Biochemist: The target is a cyclic nucleotide-binding domain-containing protein from Bullifex porci, possibly just one domain of it. Its sequence is: MEQGVNMVREAKYKKGNIIYRQGEAANEIFFIKYGSVYLYLDYKKEGEKLISIAREGKVFGELGVIESKPRTMTAVAADETIVTIVDKESFPSYIKENQNKMIIIMESLSSRIRAQSQKLVKACKVVATYLEEKESKKSVDKALIEKMKTLAAEDRRAKG

The binder is a nanobody, and both chains are numbered sequentially rather than by an antibody scheme. It starts as: QVQLQESGGGSVQAGGSLRLSCVASGSSKPMGAMDWYRQAPGKQRELVAGIAELGITDYGDFVKGRFTISRDNAKNTVYLQMDSLKPEDTAVYYCAAIELRLGGPPKEYWGHGTQVTVSS

This is the structural model for those sequences.
């Protein structure tokens, strides 16, 4: 039985190396010691989008491991990059001994949630404004307008 | 051809504030990412803050909540609000942007920099 064996290792990537691809099994988490990593949706396909850049001192590849789901993005080294790699089985023990790493993960997730919430409220306000310009012609539009106004008002109360 | 133009630099007393702006011209699409870097004399260039198209942000450890990055995709502009400035923040601040291209690697662009000077 090898439970409790610490599968933590270091790896080096050159600029342009693909670290993992969207859709692959997620079995490892990466902590960046030096360099940076581009995180793409639909890498080198139509609709390719750079979602984020993971930089020195940060983590990537954690979502699929935490959720036990496939990689959500393709990770590509932006420069010469050195990482600490922690396999899925070792992650709980590693975090127990490296609690600052968990704080980094939580801060990143919190920032992403805040950004997405702010974008959602802005989108609801835009749609509500558009529908109010059309309101006089359709009763169905009134119901949608009220739902969008409710969602926008709920975000304002939650902020303060 | 994408060009980056910084503005908003200058001199301020310690504890003061400045707001930097950087406009990316020559592209009809938003940049994939826009960042601020800085370089003080005799030091390596370091990340101050970065922001991806969807609003996910990243900050250098030295920022400690004093600076805020934001972007306006319609204007292809990134902003850096710098509060509680210290003499240690004295540096040339550079805007950088990443343009995504089909059929090739991402292309990086750099501005010429804007001087920020913080007097004690």
């Amino acid at each position: 039985m090898e439970q409790g064996v610490n599968m933590v290792r270091e790896a080096k990537y050159k600029k342009g190396n693909i670290i993992y691809r969207q859709g692959e099994a997620a079995n490892e988490i990466f902590f960046i010691k030096y360099g940076s990593v581009y995180l793409y949706l639909d890498y080198k396909k139509e609709g390719e989008k750079l979602i984020s850049i993971a930089r020195e001192g940060k983590v990537f590849g954690e979502l699929g491991v935490i959720e036990s789901k496939p990689r959500t993005m393709t990770a590509v080294a932006a420069d010469e990059t050195i990482v600490t790699i922690v396999d899925k089985e070792s992650f709980p023990s590693y975090i127990k001994e490296n609690q600052n790493k968990m704080i980094i993960i939580m801060e990143s997730l919190s920032s992403r949630i805040r950004a997405q919430s702010q974008k959602l409220v802005k989108a609801c306000k835009v749609v509500a404004t558009y529908l109010e310009e059309k309101e006089s012609k359709k009763s169905v539009d009134k119901a949608l307008i009220e739902k969008m106004k409710t969602l926008a008002a709920e975000d304002r109360r939650a902020k303060g | 051809q994408v060009q980056l133009q910084e503005s908003g630099g200058g001199s301020v007393q310690a504890g003061g504030s400045l707001r930097l702006s950087c406009v990316a011209s020559g592209s009809s699409k938003p940049m994939g990412a826009m960042d601020w870097y800085r370089q003080a004399p005799g030091k390596q260039r370091e990340l101050v803050a970065g922001i991806a198209e969807l609003g996910i942000t990243d900050y250098g450890d030295f920022v400690k909540g004093r600076f805020t990055i934001s972007r306006d995709n319609a204007k292809n502009t990134v902003y850096l609000q710098m509060d509680s400035l210290k003499p240690e923040d004295t540096a040339v601040y550079y805007c950088a942007a990443i343009e995504l291209r089909l059929g090739g690697p991402p292309k990086e662009y750099w501005g010429h920099g804007t001087q920020v000077t913080v007097s004690s």

What does the site look like?

Structural biologist: The target presents strands carrying Y38, Y40 and K49 through I53, with R55 nearby, K44 in a loop and R112 on a helix. The nanobody's D35 and D58 form salt bridges with R55, and its E53 forms one with K49. Its I56 rests against I51 and R112, while CDR3 covers Y38, Y40 and L50. All structures and binding effects here are computed, and none is measured.

Biochemist: Predict the consequence of the nanobody substitution D35Q for target engagement.

Structural biologist: Probably stronger engagement. This CDR1 position trades its salt bridge with the target's R55 for a hydrogen bond, and the binder's E108 loses its hydrogen bond to Y38. With D58 already pairing with R55, a neutral partner may suit better than another acid. This mutant becomes the parent sequence.

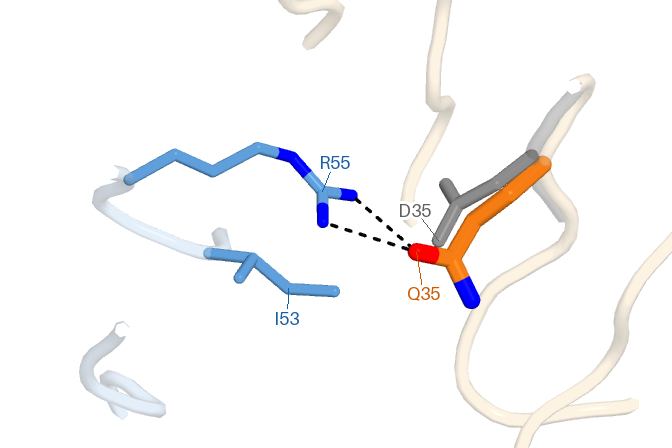
D35Q near the target's I53 and R55, with the old side chain in gray, the new one in orange and target residues in blue. The close-ups each come from a single predicted structure, whose polar contacts are dashed; the text goes by what most predictions agree on, which may be fewer bonds.

Biochemist: Is predicted binding gained or reduced with G104Y?

Structural biologist: Reduced, in the model. G104 in CDR3 makes a backbone hydrogen bond to the target's K44, whereas tyrosine finds no lasting contact. The binder's R101 also loses its bond to K44, and L102 leaves the target's E48. The loop may settle differently in this parent, so G104 stays.

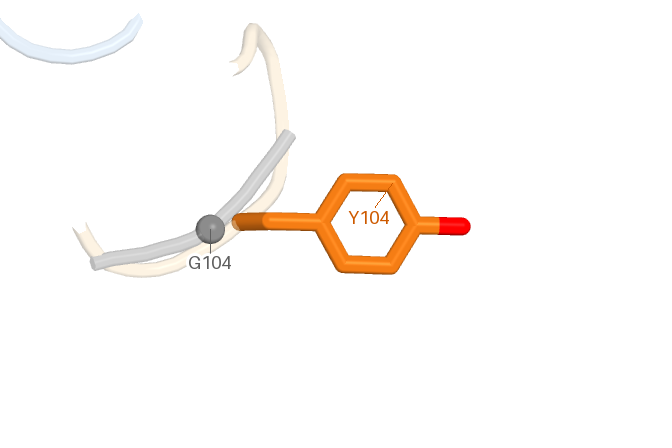
G104Y, with no target residue close enough to be drawn.

Biochemist: Would Q35D, L54W and G104Y together tighten or loosen the modelled grip?

Structural biologist: Loosen it greatly, by prediction. In the parent, Q35 bonds to the target's R55, G104 bonds to K44, and L54 in CDR2 grazes I51 and K119. The mutant has no reliable placement on the target, so I can't describe new contacts or divide the blame.

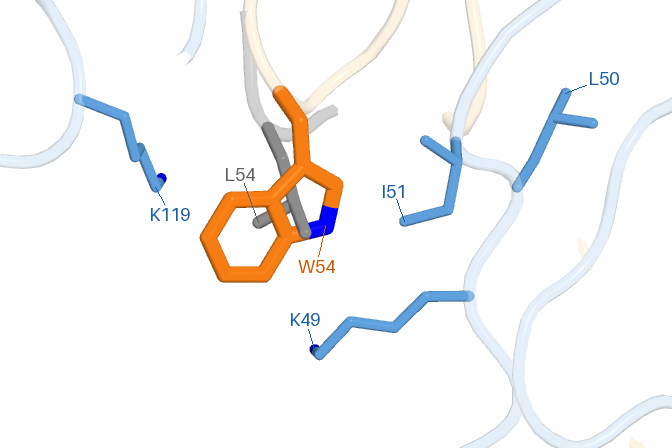
L54W with the target's K49, L50, I51 and K119.

Biochemist: Should I expect L54W alone to leave binding intact, or change it?

Structural biologist: Expect a change, much for the worse. Leucine's light touch on the target's I51 and K119 gives way to a complex that cannot be modelled with confidence. Perhaps CDR2, as it stands in this parent, cannot accommodate the large ring. The parent is unchanged.

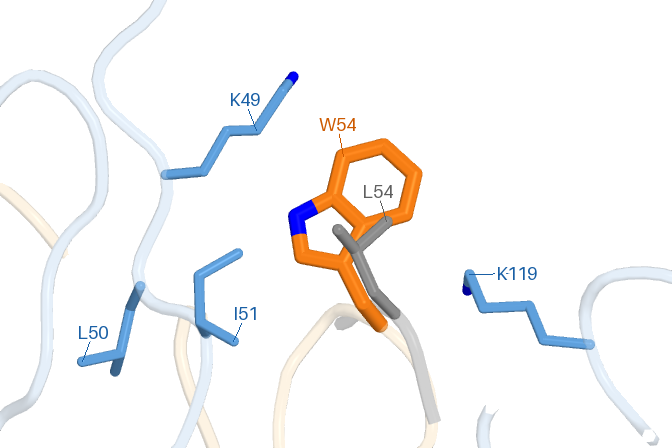
L54W on its own, near the target's K49, L50, I51 and K119.

Biochemist: What is the expected binding outcome of M31I, G32A and Q35D?

Structural biologist: Probably greatly diminished binding. All lie in CDR1, where M31 has no persistent target contact, G32 brushes L50 and Q35 bonds to R55. No trustworthy arrangement emerges for the mutant. Q35D undoes an earlier gain, but its share of this loss isn't isolated.

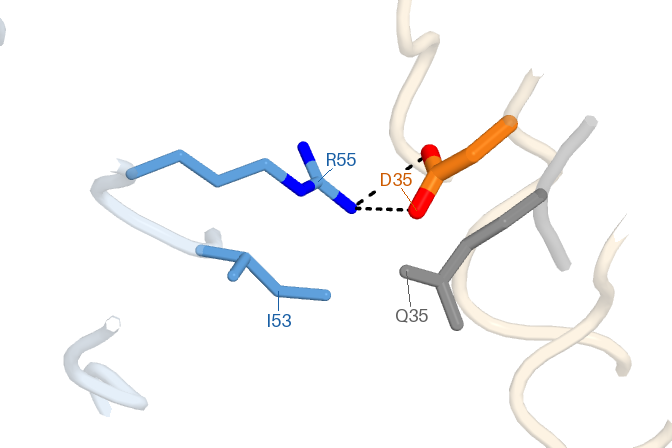
Q35D beside the target's I53 and R55.

Biochemist: Predict what E108H does to target engagement.

Structural biologist: Probably much weaker engagement. E108 in CDR3 only skims the target's Y38 in this parent, yet with histidine the nanobody's position becomes uncertain. So slight a contact doesn't explain the result.

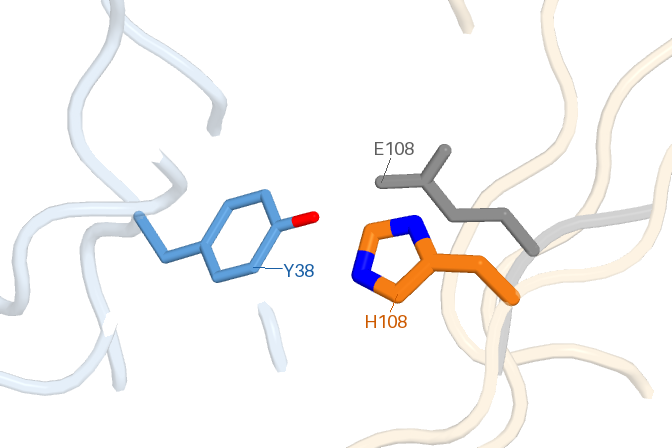
E108H next to the target's Y38.

Biochemist: Is computed binding gained or reduced with Y59M?

Structural biologist: Sharply reduced, in the prediction. Y59 in CDR2 hardly reaches the target's K58, and the methionine mutant has no dependable docked structure. The ring might support the nanobody's own fold, but the contacts can't tell us. Y59 stays.

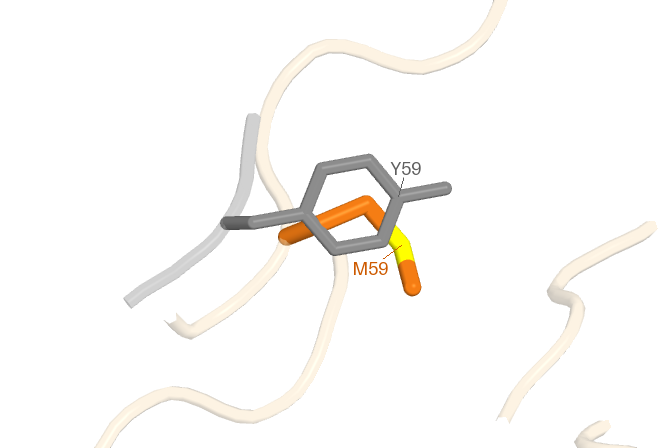
Y59M, with no target residue near enough to show.

Biochemist: Would G32A, A52V and I56L be expected to tighten or loosen the grip?

Structural biologist: Tighten it, the model says. A32 now sits against the target's L50, which glycine only brushed. In CDR2, V52 adds S52 to alanine's contact with I51. L56 keeps S52 and exchanges I51 for R112 and A115 on the helix. The binder's E53 loses its packing on K49, and L102 its packing on E48.

Modest changes in nonpolar size and shape plausibly fill the space across strand and helix better, though no one substitution can take the credit. All three join D35Q in the parent sequence.

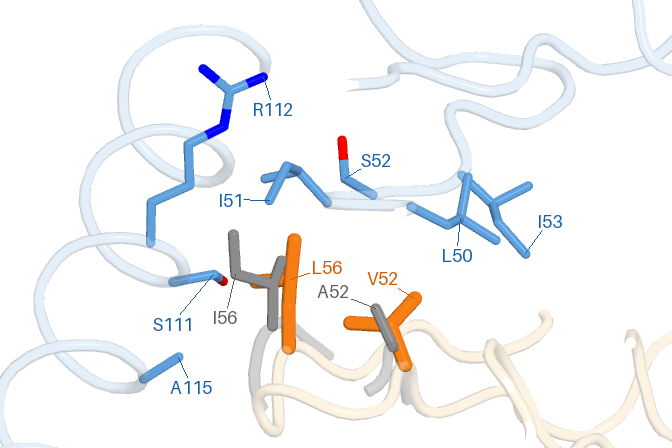
I56L and A52V among the target's L50, I51, S52, R112 and A115.

Biochemist: Should I expect L102M to preserve binding, or change it?

Structural biologist: Expect it to stay about the same. L102 in CDR3 lies against the target's K44 and K45, and methionine touches them only lightly. That packing seems to contribute little, and the parent keeps leucine.

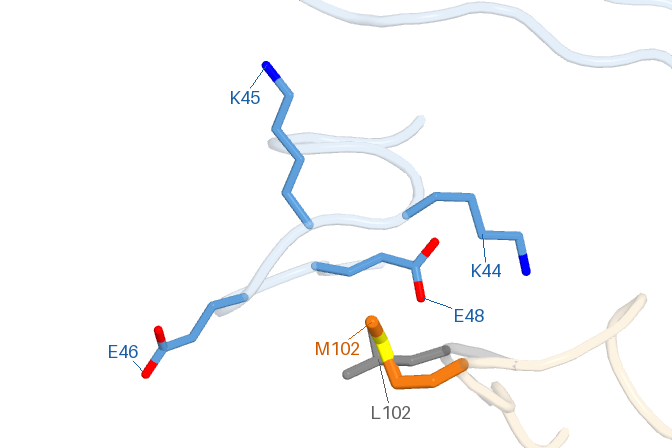
L102M by the target's K44, K45, E46 and E48.

Biochemist: What binding outcome is expected from L54F?

Structural biologist: Probably diminished binding. Leucine grazes the target's K49, I51 and K119, while phenylalanine presses against I51 and K119. Closer contact doesn't explain a loss, but it suggests that bulk alone isn't rewarded here. The substitution is dropped.

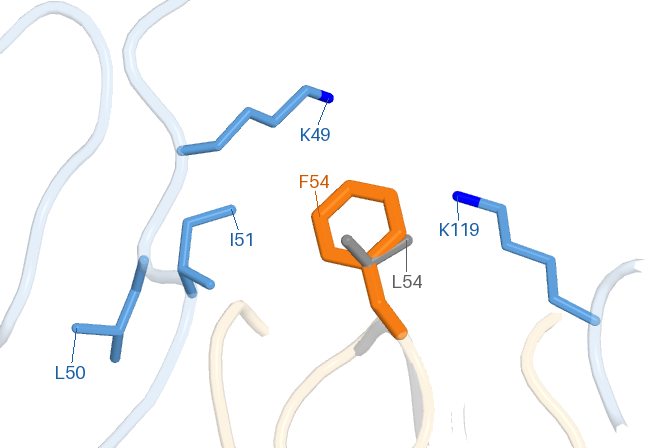
L54F with the target's K49, L50, I51 and K119.

Biochemist: Predict the consequence of Q35M, L56T and I98L for engagement.

Structural biologist: Probably far weaker engagement. The nanobody shifts on the target. Position 35 leaves R55 for M148, and position 98 in CDR3 leaves Y38 for L144 and K147. Position 56 gives up S52, R112 and A115 for a glancing contact with I145, and G104 loses its bond to K44. Disturbing several anchors at once may be what displaces the binder, so the parent stands.

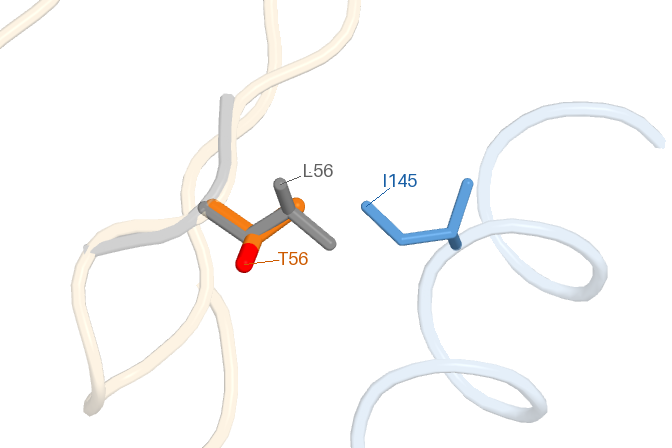
L56T near the target's I145, with the old binder laid onto the new pose.

Biochemist: Is predicted binding gained or reduced with V52A, L56N and G104R?

Structural biologist: Reduced, as computed. A52 only skims the target's L50, I51 and S52, losing valine's closer fit. N56 hydrogen bonds to the I51 backbone and keeps S52, but lets go of R112 and A115. R104 loses the K44 bond and finds no stable partner. The binder's D61 gains a salt bridge with K58, yet the new polar contacts apparently don't repay the combined losses. None is kept.

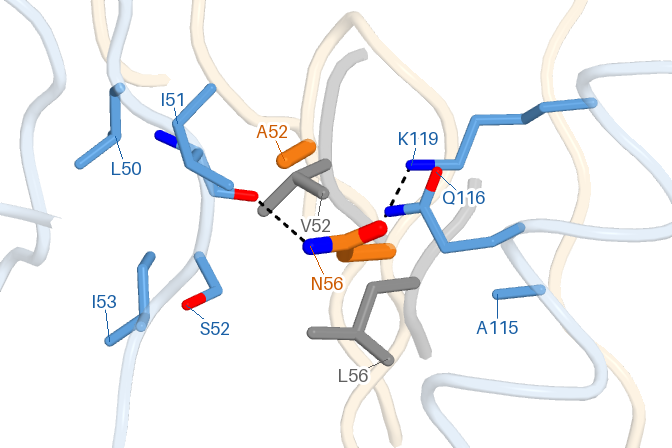
L56N and V52A near the target's L50, I51, S52 and A115.

Biochemist: Would L102G tighten or loosen the predicted grip?

Structural biologist: Neither, likely. Packing on the target's K44 and K45 gives way to a faint contact with E48, and the binder's G104 loses its bond to K44. As with methionine, this side chain seems to matter little, and that backbone bond looks dispensable here. The parent remains as it is.

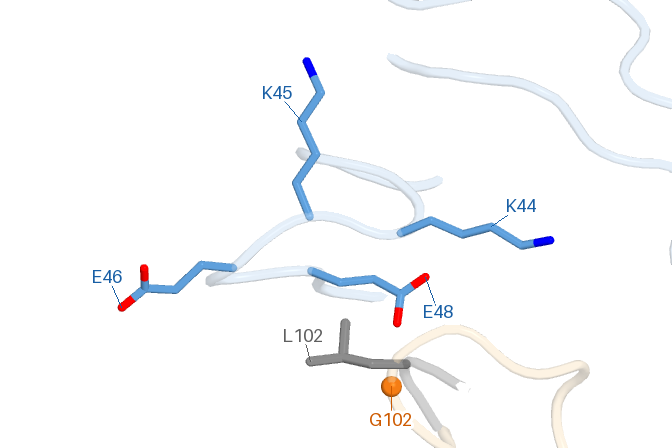
L102G by the target's K44, K45, E46 and E48.

Biochemist: Should I expect L54W, on the present parent, to leave binding intact or change it?

Structural biologist: Expect a change for the better. Where leucine grazed the target's K49, I51 and K119, tryptophan hydrogen bonds to the I51 backbone and nestles against I51, A115 and Q116. The binder's V52 loses its packing on S52.

Tryptophan has a ring NH that phenylalanine lacks, which may explain their different outcomes. The same substitution was strongly disfavored before G32A, A52V and I56L, so those changes presumably let the ring find this position. W54 enters the parent sequence.

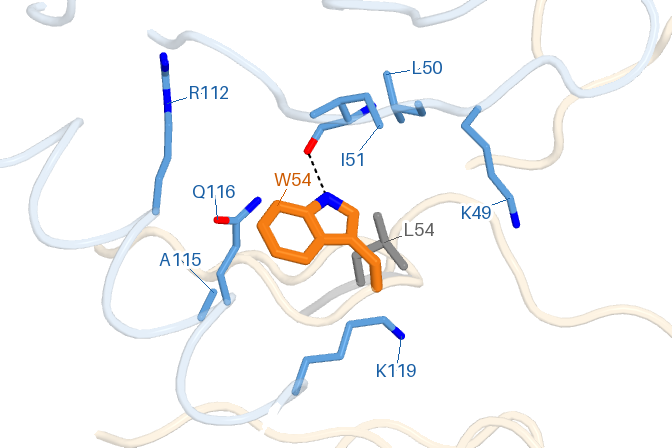
L54W among the target's I51, R112, A115, Q116 and K119.

Biochemist: What is the expected binding outcome of K29R, G104Y and E108H?

Structural biologist: Probably unchanged binding. Position 29 in CDR1 has no regular target contact either way, and Y104 keeps the backbone bond to K44 this time. H108 hydrogen bonds to the target's Y38, replacing a glutamate that sat near the like-charged D79. The binder's Y59 gains a backbone bond to R55, while Q35 loses its bond there. Gains and losses may cancel. G104Y and E108H each hurt alone in an earlier parent, so their effects seem to depend on context. The parent is retained.

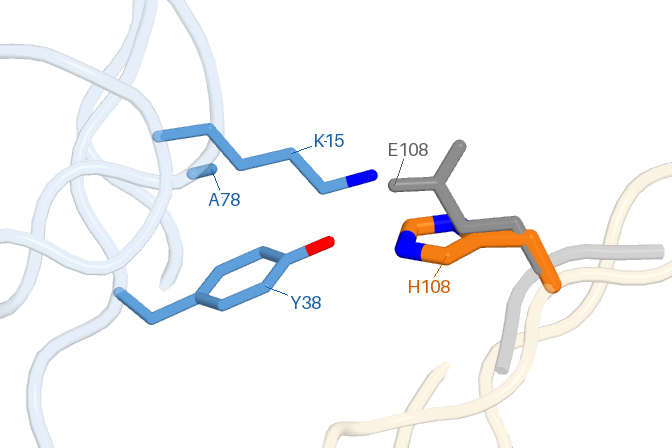
E108H with the target's K15, Y38 and A78.

Biochemist: Which design comes out best overall?

Structural biologist: The one carrying G32A, D35Q, A52V, L54W and I56L. It is predicted to bind far better than the start, with a confidently modelled interface. Its sequence is: QVQLQESGGGSVQAGGSLRLSCVASGSSKPMAAMQWYRQAPGKQRELVAGIVEWGLTDYGDFVKGRFTISRDNAKNTVYLQMDSLKPEDTAVYYCAAIELRLGGPPKEYWGHGTQVTVSS

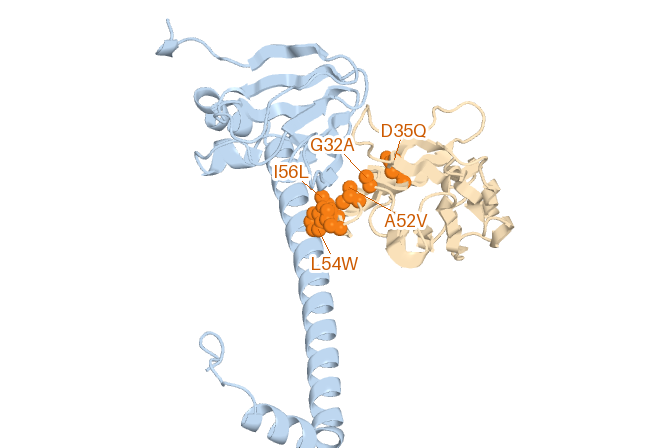
The whole final complex, with the target in pale blue, the binder in pale orange and side chains that differ from the start as orange spheres.

Biochemist: What does this target want from a binder?

Structural biologist: The predictions favor nonpolar packing across its strand and helix: a small A32 on L50, V52 on I51, and L56 reaching S52, S111, R112 and A115. With those in place, they favor W54, which both packs and bonds to the I51 backbone.

Around that patch, the best design sets the acids E53, D58 and D61 against the target's K49, R55 and K58, with neutral Q35 and nonpolar L47 also meeting R55. In CDR3, I98 and P106 cover Y38, L100 covers Y40 and L50, and the backbones of R101 and G104 hold K44. Position 102 is tolerant.

The predictions argue against returning to aspartate at 35, phenylalanine at 54 and methionine at 59, and against combinations that put a small polar residue at 56. They also discourage carrying a substitution from one parent to another unchecked, since the effects at 54, 104 and 108 all vary with the surrounding sequence.